# Designing a minibinder against a Listeria LytTR domain

The target is an HTH LytTR-type domain-containing protein from Listeria grayi; the sequence used may represent just one domain of it. The binding site spans its N-terminal residues, neighbouring strands and loops, and part of a helix.

Target sequence: MAAEINYIQAMTGHRNHVIVKTINAEHIISMNLTQVKKAVPSKYFFTGLKSYVINLQNISGLFPQRKAILFKNQDTLSADPRTIKKIQVYQSEMGMIQ

Starting minibinder, 76 residues: NLSEEEKEEILNEELFEVILIVFDFVEKYLPGPVLAKFGGDKGNISVEIIRPKGSTPFKNKEEVEKYIEEYEKKHQ

All structures and binding effects described here were computed, and none was measured.

The starting binder met the target through its first helix, which lay across the site, and its first strand, which made a backbone hydrogen bond to target S30. Each round mutated the current lead and was compared with it.

## The first helix and the strand beside it

Round 1 tested E27R. Binder E27, on the first helix, hydrogen-bonded to target T22, N24 and H27 and packed against A3, A25 and H27. Predicted affinity was far lower, and the variant could not be placed reliably on the target. A carboxylate can accept hydrogen bonds from several neighbours, a role that the longer, positively charged arginine probably could not fill.

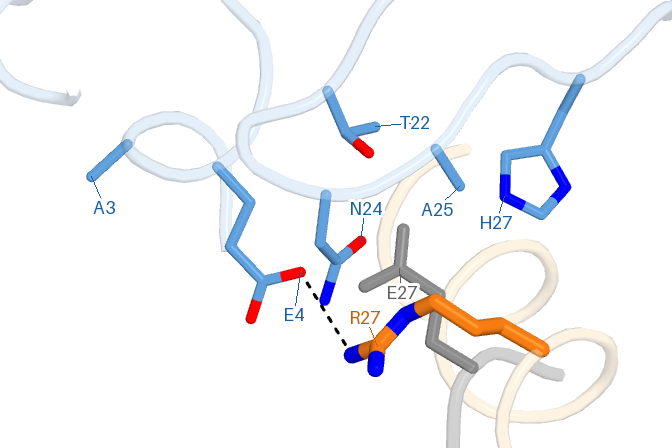
E27R near target T22, N24 and H27, with the old side chain in gray, the new one in orange and target residues in blue. Here and below, any dashes link polar atoms that lie close in one sampled model; the discussion ignores those that don't recur across predictions.

Round 2 introduced I21Y on the same helix, where the isoleucine had no lasting contact with the target. The ranking was essentially unchanged, so the starting design remained the current lead. The tyrosine made no lasting contact either, although binder V26 now touched target H27. Position 21 seemed to have room for an aromatic ring but little to gain from one.

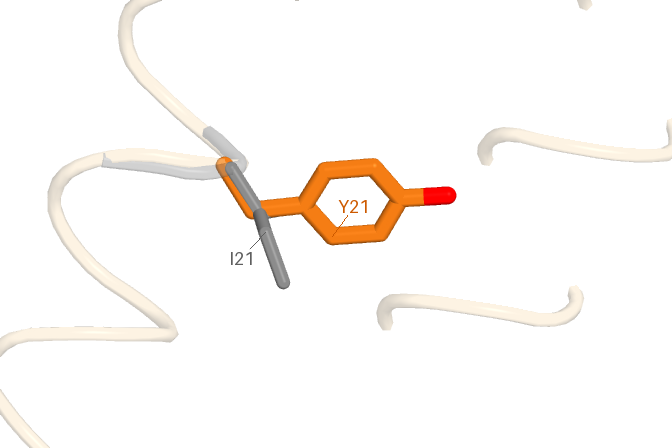
I21Y, with no target residue near enough to be drawn.

In round 3, A36S altered the first strand at the residue whose backbone hydrogen-bonded to target S30. This variant ranked far lower and had no dependable binding pose. Serine has the same backbone groups as alanine, so that bond alone does not explain the result. Its hydroxyl may have been unwelcome in the nonpolar surroundings of target I29.

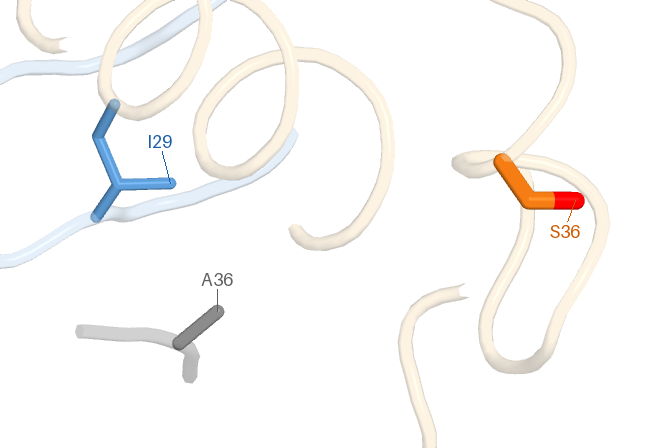
A36S near target I29, with the variant laid onto the earlier design's pose.

Round 4 tried K28L, at a helix position with no persistent target contact. Predicted affinity was lower, and the model of the complex became uncertain. The contacts offer no explanation for this.

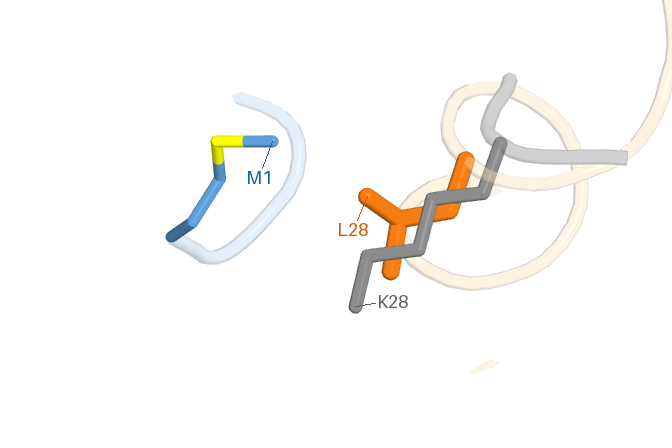
K28L, shown with target M1.

## The middle of the helix

Round 5 made the mutation F23E. The binder's phenylalanine had rested against target V20, H27 and I29, all on strands. The design ranked much lower, with no well-defined complex. Burying a charge against valine and isoleucine means stripping away its water with little in return, which was the likely cost here.

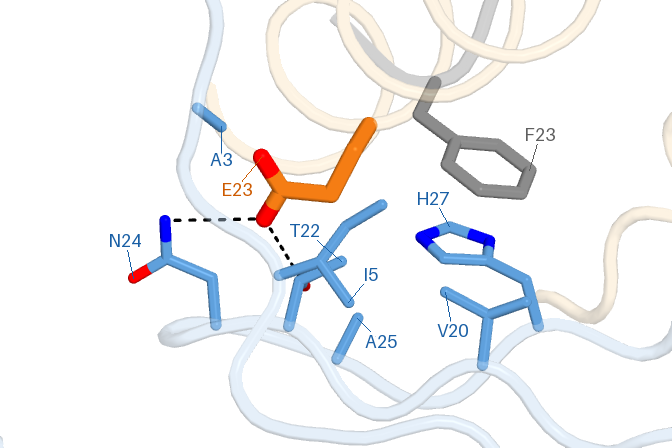
F23E among target V20, T22 and H27.

Round 6 lengthened an acidic side chain with D24E. Binder D24 had packed against target A2 and hydrogen-bonded to its backbone. Predicted affinity held about level, and the mutation was not kept. The glutamate only grazed target M1 and A3, while binder V26 again reached target H27. Since the hydrogen bond disappeared without an evident penalty, it was probably worth little.

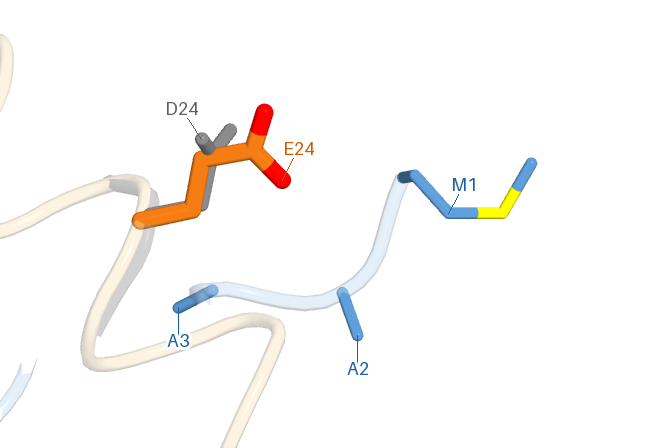
D24E beside target M1, A2 and A3.

Round 7 combined L20T+F23W+A36I. In the current lead, L20 packed against target I5, F23 against target V20, H27 and I29, and A36 paired with the backbone of target S30. The combination ranked far lower and yielded no trustworthy pose. Threonine offers less nonpolar surface, tryptophan needs more room, and isoleucine branches close to the backbone. Any of these could have contributed, and the round could not separate them.

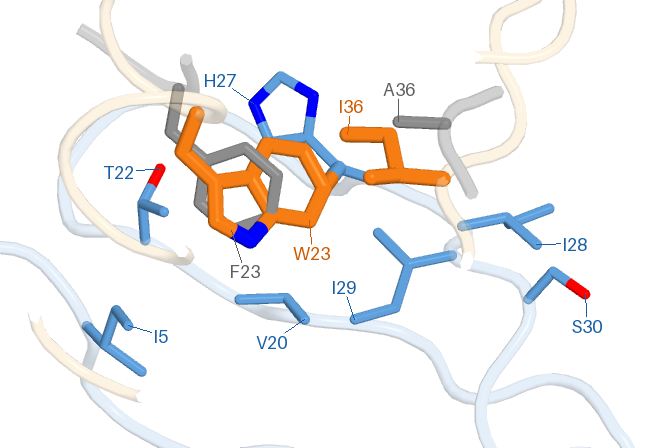
F23W and A36I with target V20, H27, I28, I29 and S30.

## The aromatic residues of the helix

Round 8 examined F16H. Binder F16 sat in a hydrophobic pocket formed by target I5, A39, V40, P41 and F45. Predicted affinity was much lower, and no convincing pose emerged. Histidine keeps a flat ring, but it is smaller and carries two polar nitrogens, for which these nonpolar side chains presumably offered no partners.

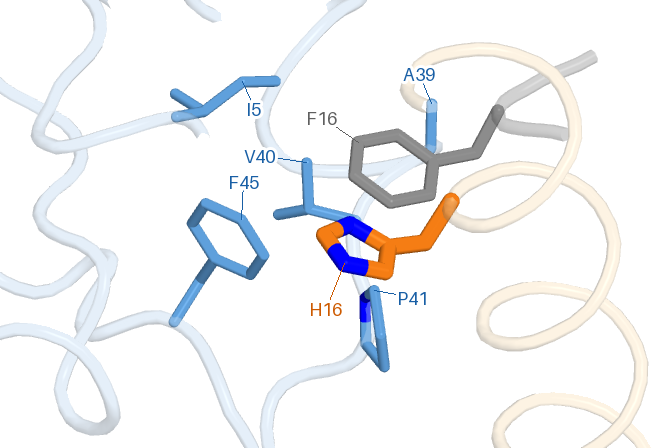
F16H with target I5, A39, V40, P41 and F45.

Round 9 added a hydroxyl through F23Y, on the ring that contacted target V20, H27 and I29. The variant ranked far below the current lead, and its placement was unreliable. Together with F23E, this suggested that the patch tolerates polar groups poorly. The extra length of tyrosine may also have crowded it.

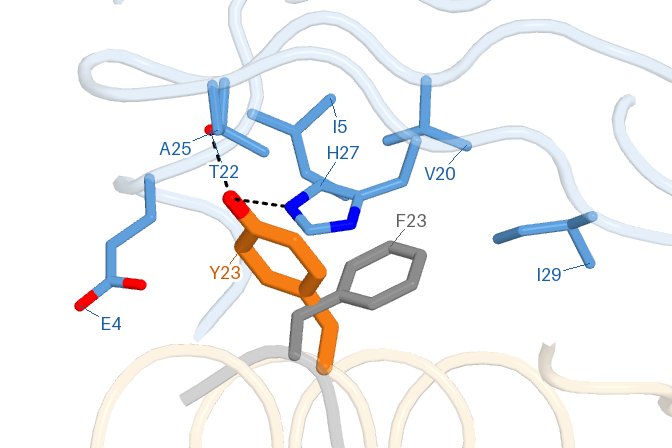
F23Y near target V20, T22, H27 and I29.

## The helix and the target's N-terminus

Round 10 tested D24A, removing the carboxylate that hydrogen-bonded to the backbone of target A2. Predicted affinity was higher, and this design became the current lead. The alanine packed against target M1, A2 and A3. Binder L20 gained a contact with target A2 and a backbone hydrogen bond with A3, and binder V26 touched target H27.

A small nonpolar side chain apparently let the target's N-terminus settle closer to the helix. Giving up a hydrogen bond can pay when the group that made it is costly to bury or obstructs better packing.

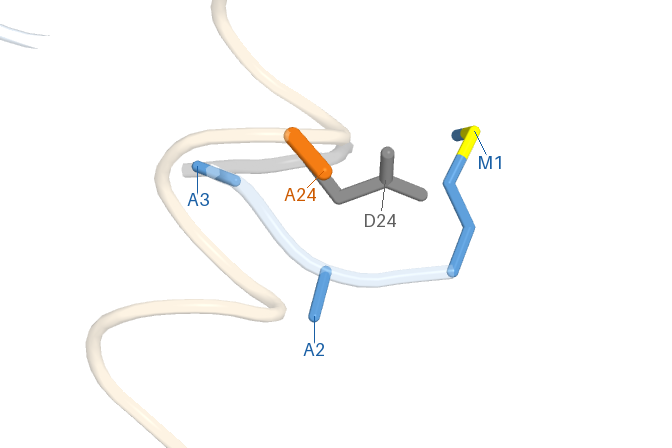
D24A beside target M1, A2 and A3.

Round 11 followed with A24L, enlarging the alanine that lay against target M1, A2 and A3. It ranked far lower, without a credible bound arrangement, and A24 stayed. Hydrophobicity alone was evidently not enough. Leucine's branched bulk probably left no room for the N-terminus, whereas the flexible glutamate tried earlier could have turned toward water.

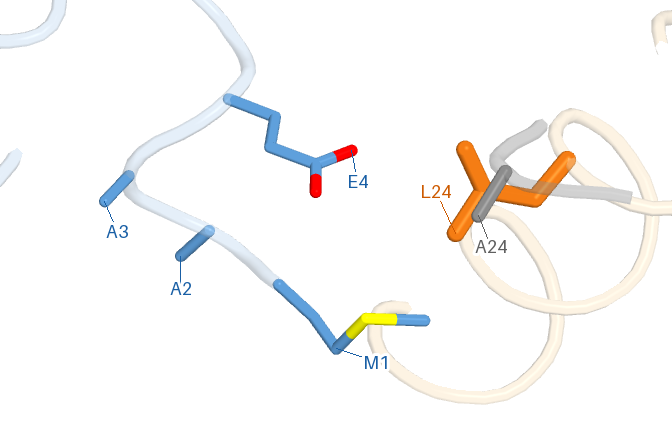
A24L with target M1, A2, A3 and E4.

Round 12 revisited I21Y, now alongside A24, with binder I21 just brushing target M1. There was no appreciable change in predicted affinity, and the current lead stood. The tyrosine brushed M1 just as lightly, consistent with a position on the rim of the interface.

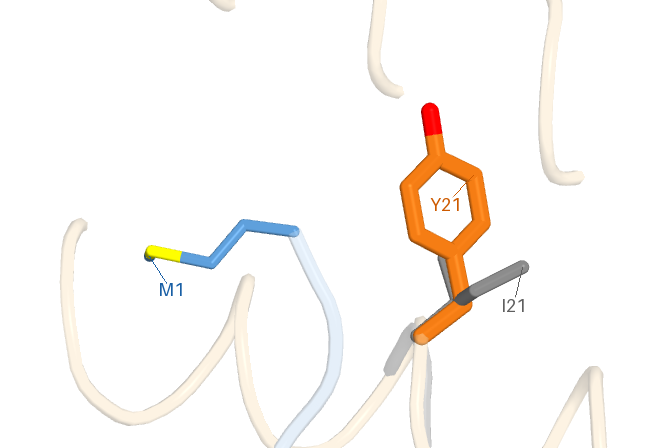
I21Y near target M1.

## The polar cluster and the nonpolar patches

In round 13, E27A trimmed the binder glutamate that hydrogen-bonded to target T22, N24 and H27 and packed against A25 and H27. The result ranked much lower, and the binder found no reliable position. Alanine adds neither bulk nor positive charge, so this result and E27R together pointed to the loss of the glutamate's own interactions. Unlike D24, this acid appeared to be an anchor.

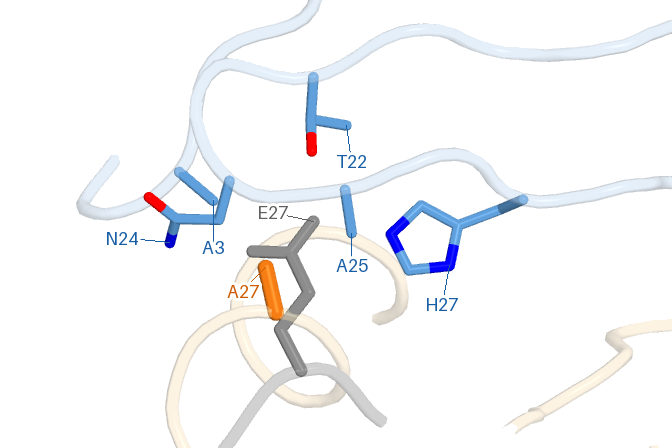
E27A with target T22, N24, A25 and H27.

Round 14 applied F16V+F23V+A36I. Binder F16 filled the pocket around target I5 and F45, F23 covered target A3, V20, H27 and I29, and A36 bonded to the backbone of target S30. Predicted affinity came out far lower, with the pose unresolved. Two short valines may have left cavities, and valine is also a weak helix former, but no single mutation could be blamed.

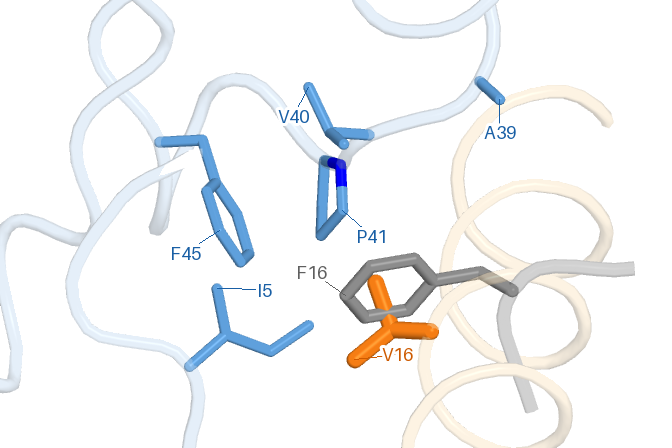
F16V with target I5, A39, V40, P41 and F45.

Round 15 brought together N12H+E27I+F38Y. On the helix, N12 packed against target K38 and A39 and hydrogen-bonded to the K38 backbone, while E27 engaged target T22, N24 and H27. On the strand, binder F38 lay against target I29 and M31. The variant ranked far lower and gave no dependable complex. Losing E27 could have been enough, judging from the single mutations there, so little could be learned about the other two changes.

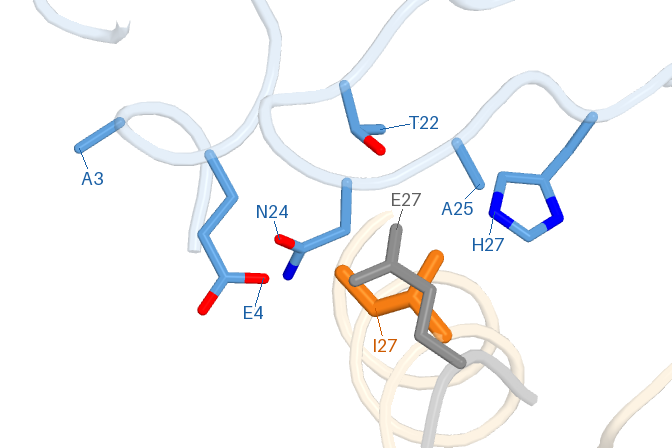
E27I near target T22, N24, A25 and H27.

## Strand and helix around target I29

Round 16 tested I21Y+A36L+T56V. Binder I21 grazed target M1, A36 made the backbone bond to target S30, and T56, on the third strand, had no regular target contact. This combination ranked higher, and all three mutations passed into the current lead.

Binder L36 kept the backbone bond and added packing against target I29, while Y21 and V56 made no lasting target contacts. Binder L20 lost its contact with target A2, and E27 its hydrogen bond to target N24. Leucine's extra nonpolar surface was a plausible source of the gain, especially as I21Y alone had been neutral, but neither A36L nor T56V was tested separately.

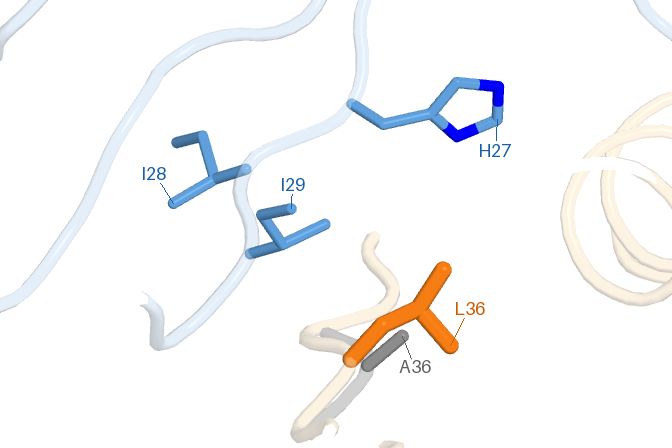
A36L beside target H27, I28 and I29.

Round 17 made the mutation F23L, replacing the ring that packed against target A3, V20, H27 and I29. Predicted affinity was higher, and the variant took over as the current lead. Leucine retained all four partners. Binder L20 regained target A2, Y21 packed against target M1, and E27 against target T22, although L36 lost its contact with target I29. A smaller but still wholly nonpolar side chain probably let the helix seat more closely, without the polarity of glutamate or tyrosine.

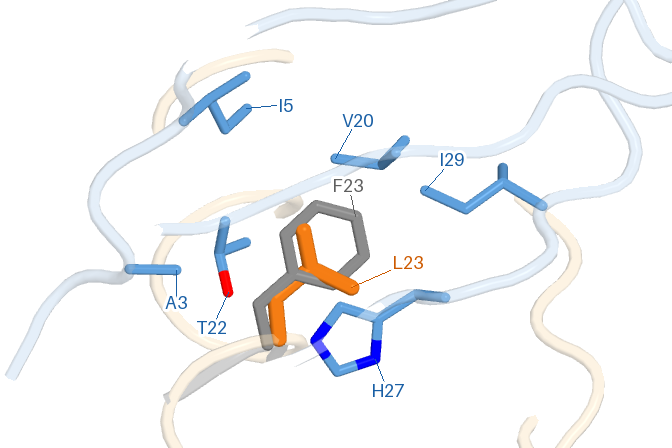
F23L with target A3, V20, H27 and I29.

## What the target asks of a binder

The round 17 design was the best overall. It carried I21Y+F23L+D24A+A36L+T56V, ranked far higher than the start and had a confidently modelled interface.

Final sequence: NLSEEEKEEILNEELFEVILYVLAFVEKYLPGPVLLKFGGDKGNISVEIIRPKGSVPFKNKEEVEKYIEEYEKKHQ

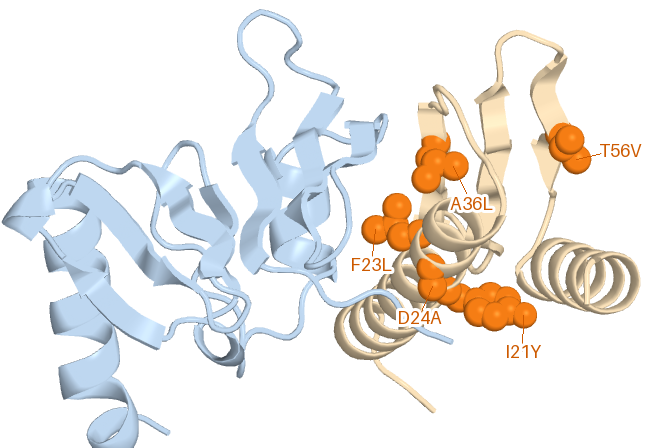
The final complex, with the target in pale blue, the binder in pale orange and side chains that differ from the start as orange spheres.

The predictions favored a largely nonpolar helix face with one polar anchor. Binder position 16 suited phenylalanine in the pocket of target I5, A39, V40, P41 and F45. Position 23 did best with leucine against target V20, H27 and I29, and position 24 with alanine against the N-terminus. Glutamate at 27 supplied hydrogen bonds to target T22, N24 and H27, all present in the final model.

On the strand, binder L36 made backbone bonds to target I28 and S30, and binder F38 covered target I29 and M31. Binder N12 and L20 added packing, and E8 formed a salt bridge with target K38, though none of these five residues was tested by a mutation of its own in the final design. Position 21 appeared permissive.

The predictions argued against polar side chains at binder positions 16, 23 and 36, branched bulk at 24, replacing E27, and putting leucine in place of K28.